# A nanobody against ribonuclease H from Leotiomycetes

Target, ribonuclease H (possibly a single domain of the protein): MVFVMRIYVDGGCRGNGKPGSIGAASAVFKYRAGRKRAWTTDLPESPLPTNQRAEITAIILALEQALLKYGRIQSNPRQGIPRLDVKIYSDSKYAIGCMTEWISKWRDNGWKNAAGKPVANRDLIMMASGLDG

Starting nanobody: QVQLQESGGGLVQPGGSLRLSCAASGFTISTNNMYWVRQAPEKGLEWVSTIASFLGNTYYADSVKGRFTVSRDNAKNTLYLQMNSLKPEDAAQYYCAKISMRGFRIEGYYRGQGTQVTVSS

The predicted pose of the binder on its target:
């Protein structure tokens, strides 16, 4: 049996990396029959919120809530571990690129960009990678 | 490689307390959701508690809320579960866990050998 969770994420930031910026992230679980459940979180004031950081935070929030829901749907130990597909829908090309195209390379190269410097937003991308690792 | 080692279990009377520890290696607990789960005889795994990587938010099953506290020491790469006001129904093998996921598909838990908690009068 494969469970599928469909989660729509969004993140935004007022002030985008400037002092006093305010960031927030949301994850909306969409169920059959049009039922929805939403979760939100604020970004911490430090490191300074940006749009990109809010977008990654929304993915983290989605994964955390999916894993919490998965943990509550424990199967009988005789059945083995149920499979769960988490489908995250984001309109952020940056966030999608981080999590689908570049993350395995970064895991292998020590989280360095082409210039040999730490990947931008490495702290958050590593958290999302740990949830998907 | 991922390794988890639980400790701190034992025999305790109802109403007593225990503190479980989980030493982690092969990954960094601060960038992971960390879980406590338990298994009583003839029962499936029961989720107990989670400490999330982002902001350190904590979550508890209704059956333990108010009695158990999950925490971590990132410098020691160690997860803890403080269990107070223990009841006979809390008796179980306790495991710390990290969920294995690849490509947003959950593959299962990494967990240690567990530590036994026995509650008897």
């Amino acid at each position: 049996m494969v469970f599928v969770m469909r989660i729509y994420v969004d993140g935004g930031c007022r002030g985008n990396g400037k002092p006093g910026s305010i960031g927030a992230a949301s994850a909306v679980f969409k169920y059959r029959a049009g039922r929805k459940r939403a979760w939100t979180t604020d970004l911490p004031e430090s490191p300074l919120p940006t749009n990109q950081r809010a977008e990654i935070t929304a993915i983290i929030l989605a994964l955390e809530q999916a894993l919490l829901k998965y943990g509550r749907i424990q199967s009988n130990p005789r059945q083995g571990i149920p499979r769960l597909d988490v489908k995250i829908y984001s309109d952020s090309k940056y966030a999608i690129g981080c999590m689908t195209e570049w993350i395995s390379k970064w895991r292998d190269n020590g989280w360095k960009n082409a210039a040999g410097k730490p990947v931008a937003n490495r702290d958050l991308i590593m958290m999302a990678s740990g949830l998907d690792g | 490689q991922v390794q988890l080692q639980e400790s701190g279990g034992g025999l305790v009377q109802p109403g007593g307390s225990l503190r479980l520890s989980c030493a982690a290696s092969g990954f960094t607990i601060s960038t992971n959701n960390m879980y406590w789960v338990r298994q009583a005889p003839e029962k499936g795994l029961e989720w107990v508690s989670t400490i999330a990587s982002f902001l350190g938010n904590t979550y508890y099953a209704d059956s333990v809320k108010g009695r158990f506290t999950v925490s971590r020491d990132n410098a020691k790469n160690t997860l803890y579960l403080q269990m107070n006001s223990l009841k006979p129904e809390d008796a179980a093998q306790y495991y710390c866990a990290k969920i294995s996921m690849r490509g947003f598909r959950i593959e299962g838990y990494y967990r240690g050998q567990g530590t036994q908690v026995t509650v008897s009068s």

The site was largely helical. A target helix presented I60, L63, E64, L67, L68 and Y70, with strand residues L84, V86 and I88 and the C-terminal stretch around M127 nearby. The binder's CDR1 lay against that C-terminal stretch, CDR2 covered the region around I60 and E64, and CDR3 reached from the helix to the strand. Binder framework residue W47 rested against target L68 and R72.

All structures and binding effects described here were computed, and none was measured. Residues are numbered sequentially along each chain, without an antibody numbering scheme. Each mutant was made from, and compared with, the best design at that point, called the parent sequence.

## CDR2 beside target E64

The A52G change on the binder gave a predicted affinity about equal to that of the parent sequence. The alanine methyl group in CDR2 had rested against target E64, and glycine, which has no side chain, hardly reached it. That small contact appeared to be worth little in this background, and the change was not kept.

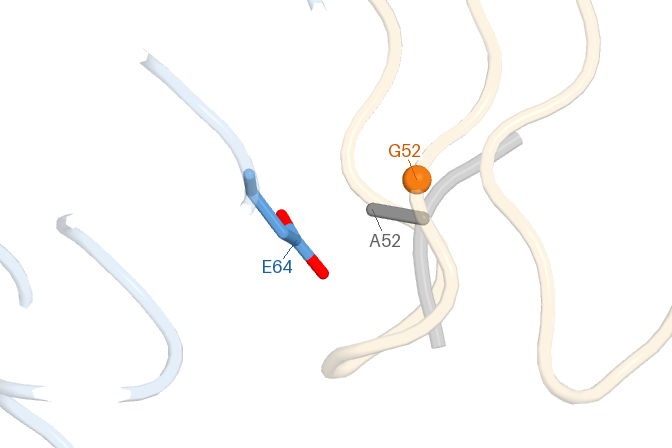
Binder change A52G beside target E64, with the old side chain in gray, the new residue in orange and the target's residues in blue. In every panel, a dashed line is a polar contact in that particular model; a bond that most other predictions lack is treated as absent in the text.

## CDR3 between helix and strand

Judged against the parent sequence, the F104Y mutant's modelled hold on the target was neither firmer nor looser. Binder F104 had lain against target L63, V86, I88, M99 and D132, with its backbone hydrogen-bonded to V86 and D132. Tyrosine preserved all of this except the M99 contact. The shared aromatic ring probably did the work in this mostly nonpolar pocket, and phenylalanine stayed.

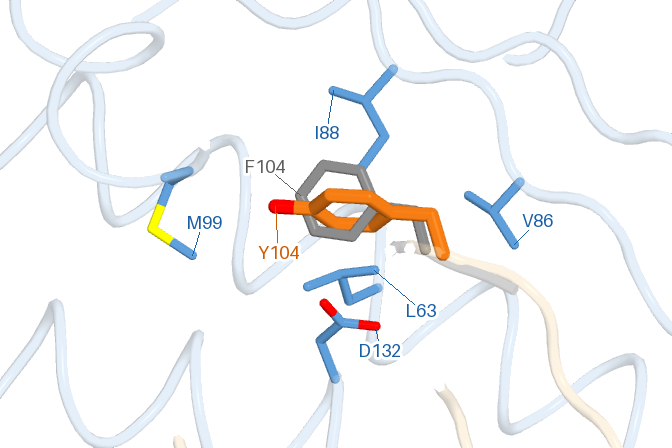
Binder change F104Y among target L63, V86, I88, M99 and D132.

In the I106Y mutant, the binder's predicted hold on the target was essentially unchanged. Tyrosine kept the isoleucine's contacts with target Y70 and L84 and its backbone hydrogen bond to L84, but exchanged contact with L67 for a hydrogen bond to Q74. Elsewhere, contacts were both made and broken. The gains and losses may have cancelled, and I106 was retained.

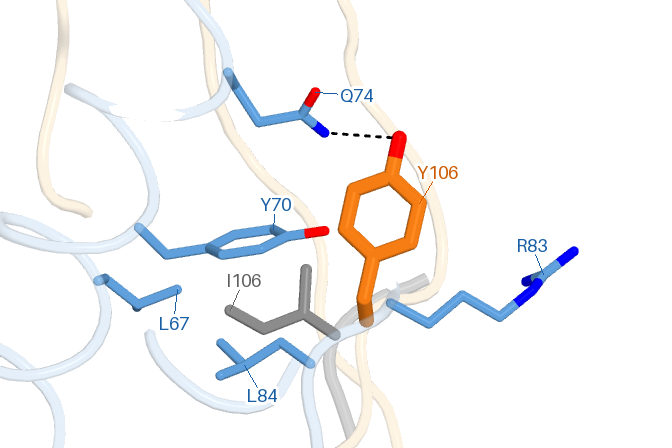
Binder change I106Y with target L67, Y70, Q74, R83 and L84.

By the model's reckoning, the I99W mutant was about as good a binder as the parent sequence. Isoleucine had touched target L67 and Y70, and the larger indole also reached G71, Q74 and I81. Nearby, binder M101 traded target L63 for V86. There was evidently room for tryptophan, but covering more surface brought no computed benefit, so the change was set aside.

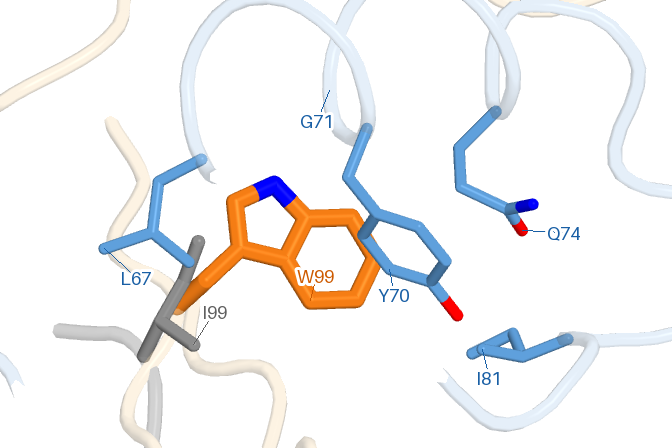
Binder change I99W with target L67, Y70, G71, Q74 and I81.

## CDR1 and CDR2 along the helix

The S53M mutant was expected to bind the target more avidly than the parent sequence. The short, polar serine in CDR2 had only grazed target E64, M127 and L131, whereas methionine settled against I60, L63, E64 and M127. A long, flexible, nonpolar side chain suits such a greasy recess, and filling it was the likely source of the gain. The improvement came despite losses elsewhere, including the backbone hydrogen bond from binder G103 to target D132. S53M became part of the parent sequence.

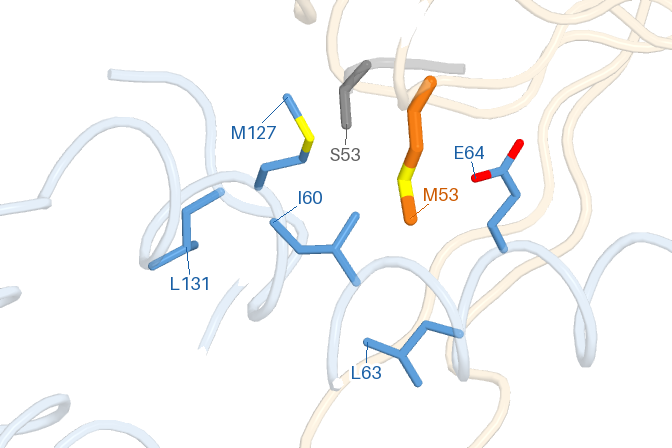
Binder change S53M with target I60, L63, E64, M127 and L131.

With N33I on the binder, predicted affinity roughly matched that of the new parent sequence. The CDR1 asparagine had donated a hydrogen bond to the backbone of target E64. Isoleucine could not do so and instead leaned on E64 and L67, while the backbones of binder M53 and G103 gained hydrogen bonds to target E64 and D132, respectively. This looked like an even trade, and N33 stayed.

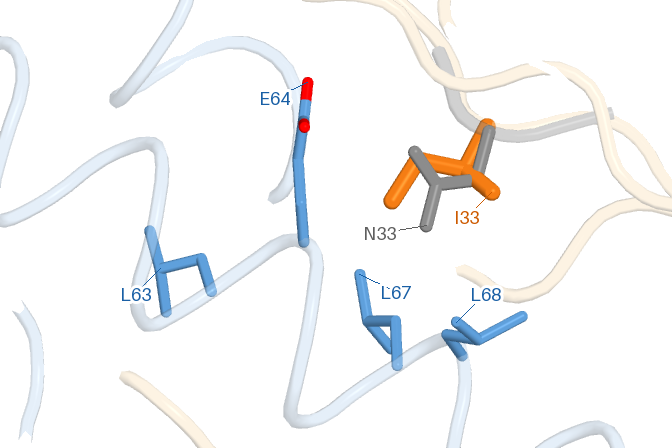
Binder change N33I with target L63, E64, L67 and L68.

Compared with the parent sequence, the F54R mutant's predicted grip was far looser. The CDR2 phenylalanine had been lodged against target T41, T57, I60 and M127. The mutant could not be placed reliably on the target, so its contacts could not be read. A plausible explanation was that this uncharged patch suited an aromatic ring and could not repay the cost of stripping water from arginine's charged group. F54 was kept.

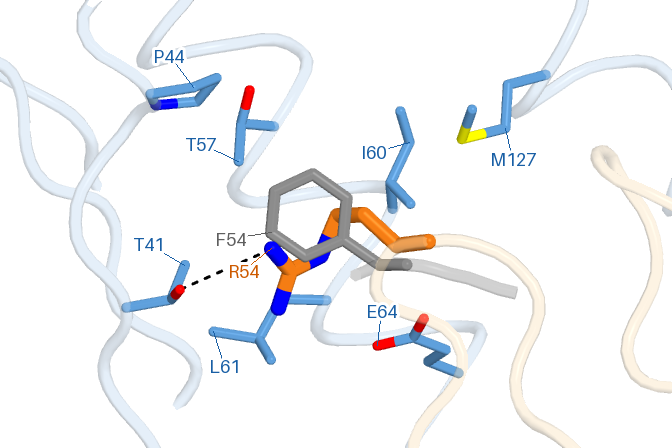
The site of binder change F54R, with target residues including T41, T57, I60 and M127.

## CDR3 near the target's C-terminal stretch and strand

In the M101Y mutant, the binder's computed hold on the target was stronger. Methionine had contacted target L63, L67 and V86. Tyrosine kept the leucines, gave up V86, extended to S129 and G130, and hydrogen-bonded to the backbone of M127. It seemed to suit the boundary between two surfaces, offering a ring to the leucines and a hydroxyl to the backbone. Binder R105 lost its contact with target D85, and binder I106 its backbone hydrogen bond to target L84, without erasing the gain. M101Y was carried forward alongside S53M.

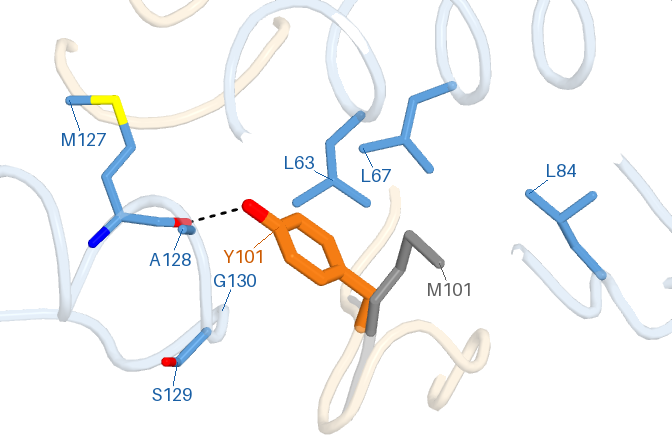
Binder change M101Y with target residues including L63, L67, M127, S129 and G130.

The Y101Q mutant was predicted to bind less avidly than the parent sequence. Glutamine only brushed target L67, S129 and G130, and it lost both the L63 contact and the hydrogen bond to M127. Binder I106 recovered its backbone bond to target L84, but this did not compensate. A polar tip apparently was not enough without the ring's reach and nonpolar surface, so Y101 remained.

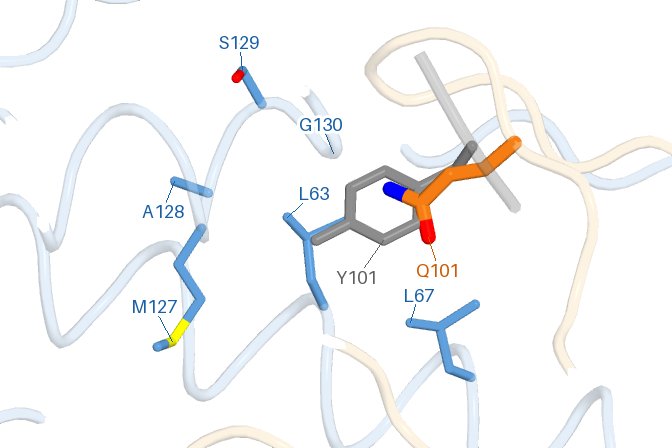
Binder change Y101Q with target L63, L67 and M127 through G130.

The G103N change left predicted affinity about level with that of the parent sequence. Glycine had made little contact with target S129, whereas the asparagine's backbone hydrogen-bonded to the backbone of that residue. Binder Y59 also gained a hydrogen bond to target E64. Interface hydrogen bonds replace bonds to water, which may be why these brought no clear benefit. The change was not adopted.

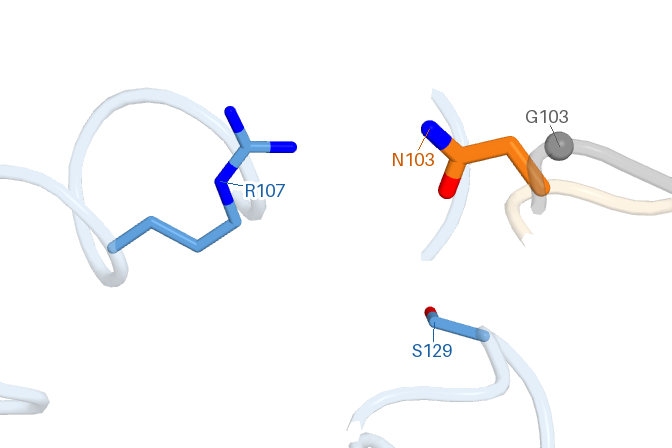
Binder change G103N with target R107 and S129.

Set against the parent sequence, the F104G mutant had a looser modelled hold on the target. In this background the phenylalanine ring had sat among target I59, L63, I88 and M99. Glycine preserved the backbone hydrogen bond to V86 but lost all the side-chain packing. Together with the tolerated F104Y change, this suggested that the pocket needed a bulky ring and that backbone pairing alone was insufficient. F104 was retained.

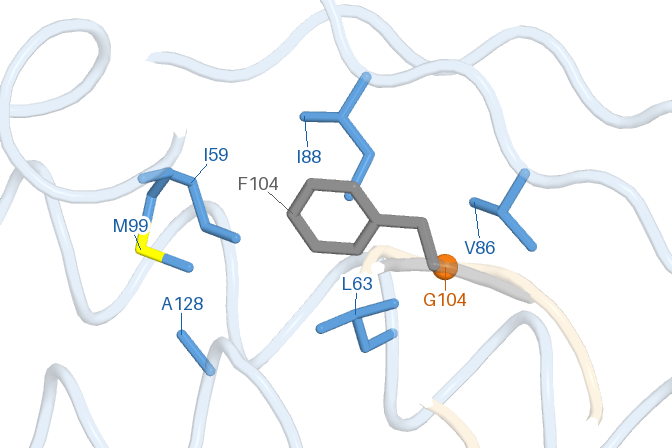
Binder change F104G with target I59, L63, V86, I88, M99 and A128.

## CDR2 around target E64 and Q65, and the CDR1 edge

In the A52G mutant, now made on the parent sequence carrying M53 and Y101, the binder's predicted hold was stronger. As before, glycine gave up most of the alanine's contact with target E64. This time, binder N33 gained packing against target E64, binder W47 met target L68, and binder Y59 hydrogen-bonded to E64. That last bond had also appeared with G103N without benefit, so it was unlikely to be the whole explanation.

Removing the methyl group may have let the surrounding residues settle closer once the neighbouring methionine was in place. No mutant, however, separated the influence of M53 from that of Y101. A change that had been neutral in one background helped in another, and A52G joined the parent sequence.

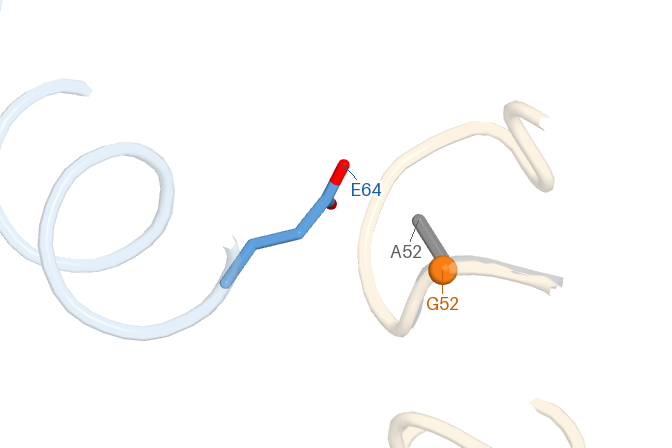
Binder change A52G next to target E64.

With N57F on the binder, predicted affinity fell far below that of the parent sequence. The CDR2 asparagine had only skimmed target E64, and no trustworthy arrangement of the mutant complex emerged. The contacts therefore did not explain so large a loss. The bulky ring might have crowded the helix or disturbed the shape of CDR2, but both ideas were conjecture. N57 stayed.

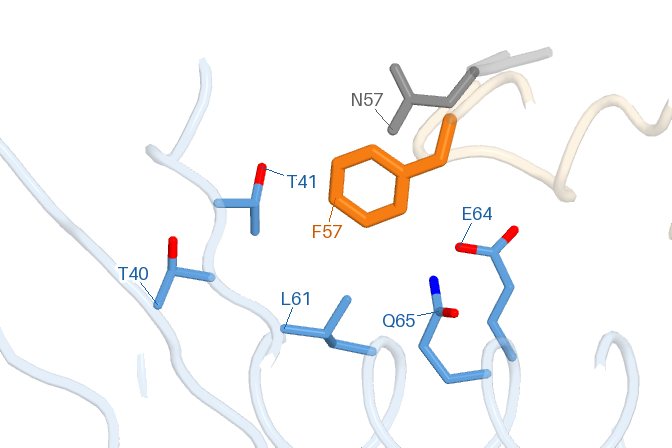
The site of binder change N57F, with target T40, T41, L61, E64 and Q65.

Judged against the parent sequence, the F27N mutant's computed grip was about the same. The CDR1 phenylalanine had scarcely reached target D132, and asparagine was similarly marginal beside G133. Elsewhere, binder T31 lost a hydrogen bond to target D132, binder I106 regained its backbone bond to target L84, and binder Y109 met target I81. Position 27 seemed too peripheral to matter much, and the change was dropped.

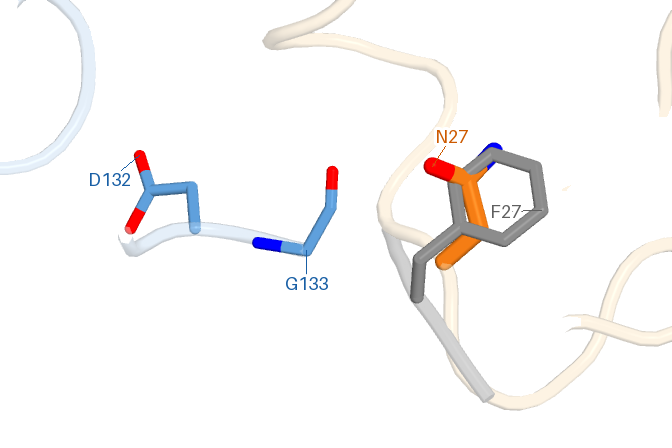
Binder change F27N with target D132 and G133.

In the Y59V mutant, the binder's predicted hold on the target was weaker. The CDR2 tyrosine had rested on target L68 while hydrogen-bonding to E64 and Q65. Valine kept the L68 contact but had no polar group to make those bonds, and binder M53 also lost contact with target M127. Nonpolar contact alone appeared insufficient at this position, so Y59 was kept.

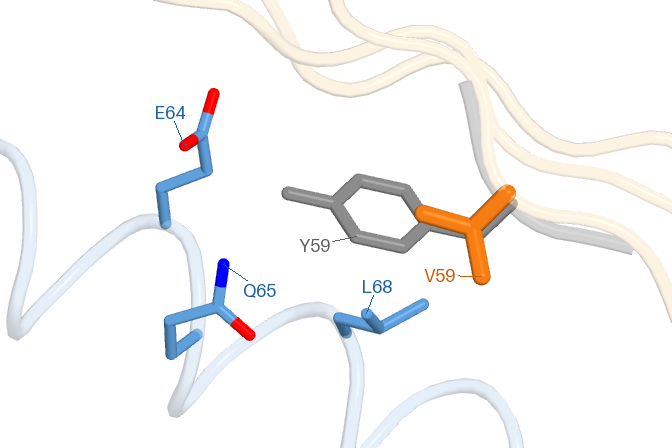
Binder change Y59V with target E64, Q65 and L68.

## The whole interface

The best design carried A52G, S53M and M101Y. It was predicted to bind far better than the starting nanobody, and its interface was modelled with confidence.

Final nanobody: QVQLQESGGGLVQPGGSLRLSCAASGFTISTNNMYWVRQAPEKGLEWVSTIGMFLGNTYYADSVKGRFTVSRDNAKNTLYLQMNSLKPEDAAQYYCAKISYRGFRIEGYYRGQGTQVTVSS

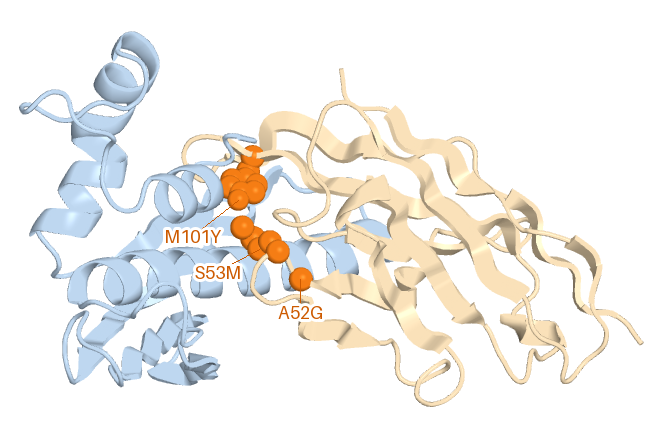
The final complex, with the target in pale blue, the binder in pale orange and the side chains that differ from the start as orange spheres.

The predictions favored a binder that filled the nonpolar surface around target L63 from both CDR2 and CDR3. On the binder, this meant a long hydrophobic side chain at 53 against target I60, L63 and M127, phenylalanine at 54 against T57 and I60, and an aromatic ring at 104 in the pocket by I88. Tyrosine was favored where leucines bordered polar groups: binder Y101 spanned target L63, L67 and the M127 backbone, and binder Y59 spanned target L68, E64 and Q65. Glycine at binder position 52 was favored only in the background containing M53 and Y101.

The predictions argued against arginine at binder position 54, phenylalanine at 57, and replacing the rings at 59, 101 or 104 with smaller residues. Extra bulk at 99 or 106 and an added backbone hydrogen bond at 103 brought no clear computed gain, so additional contacts were not in themselves a sign of a better design.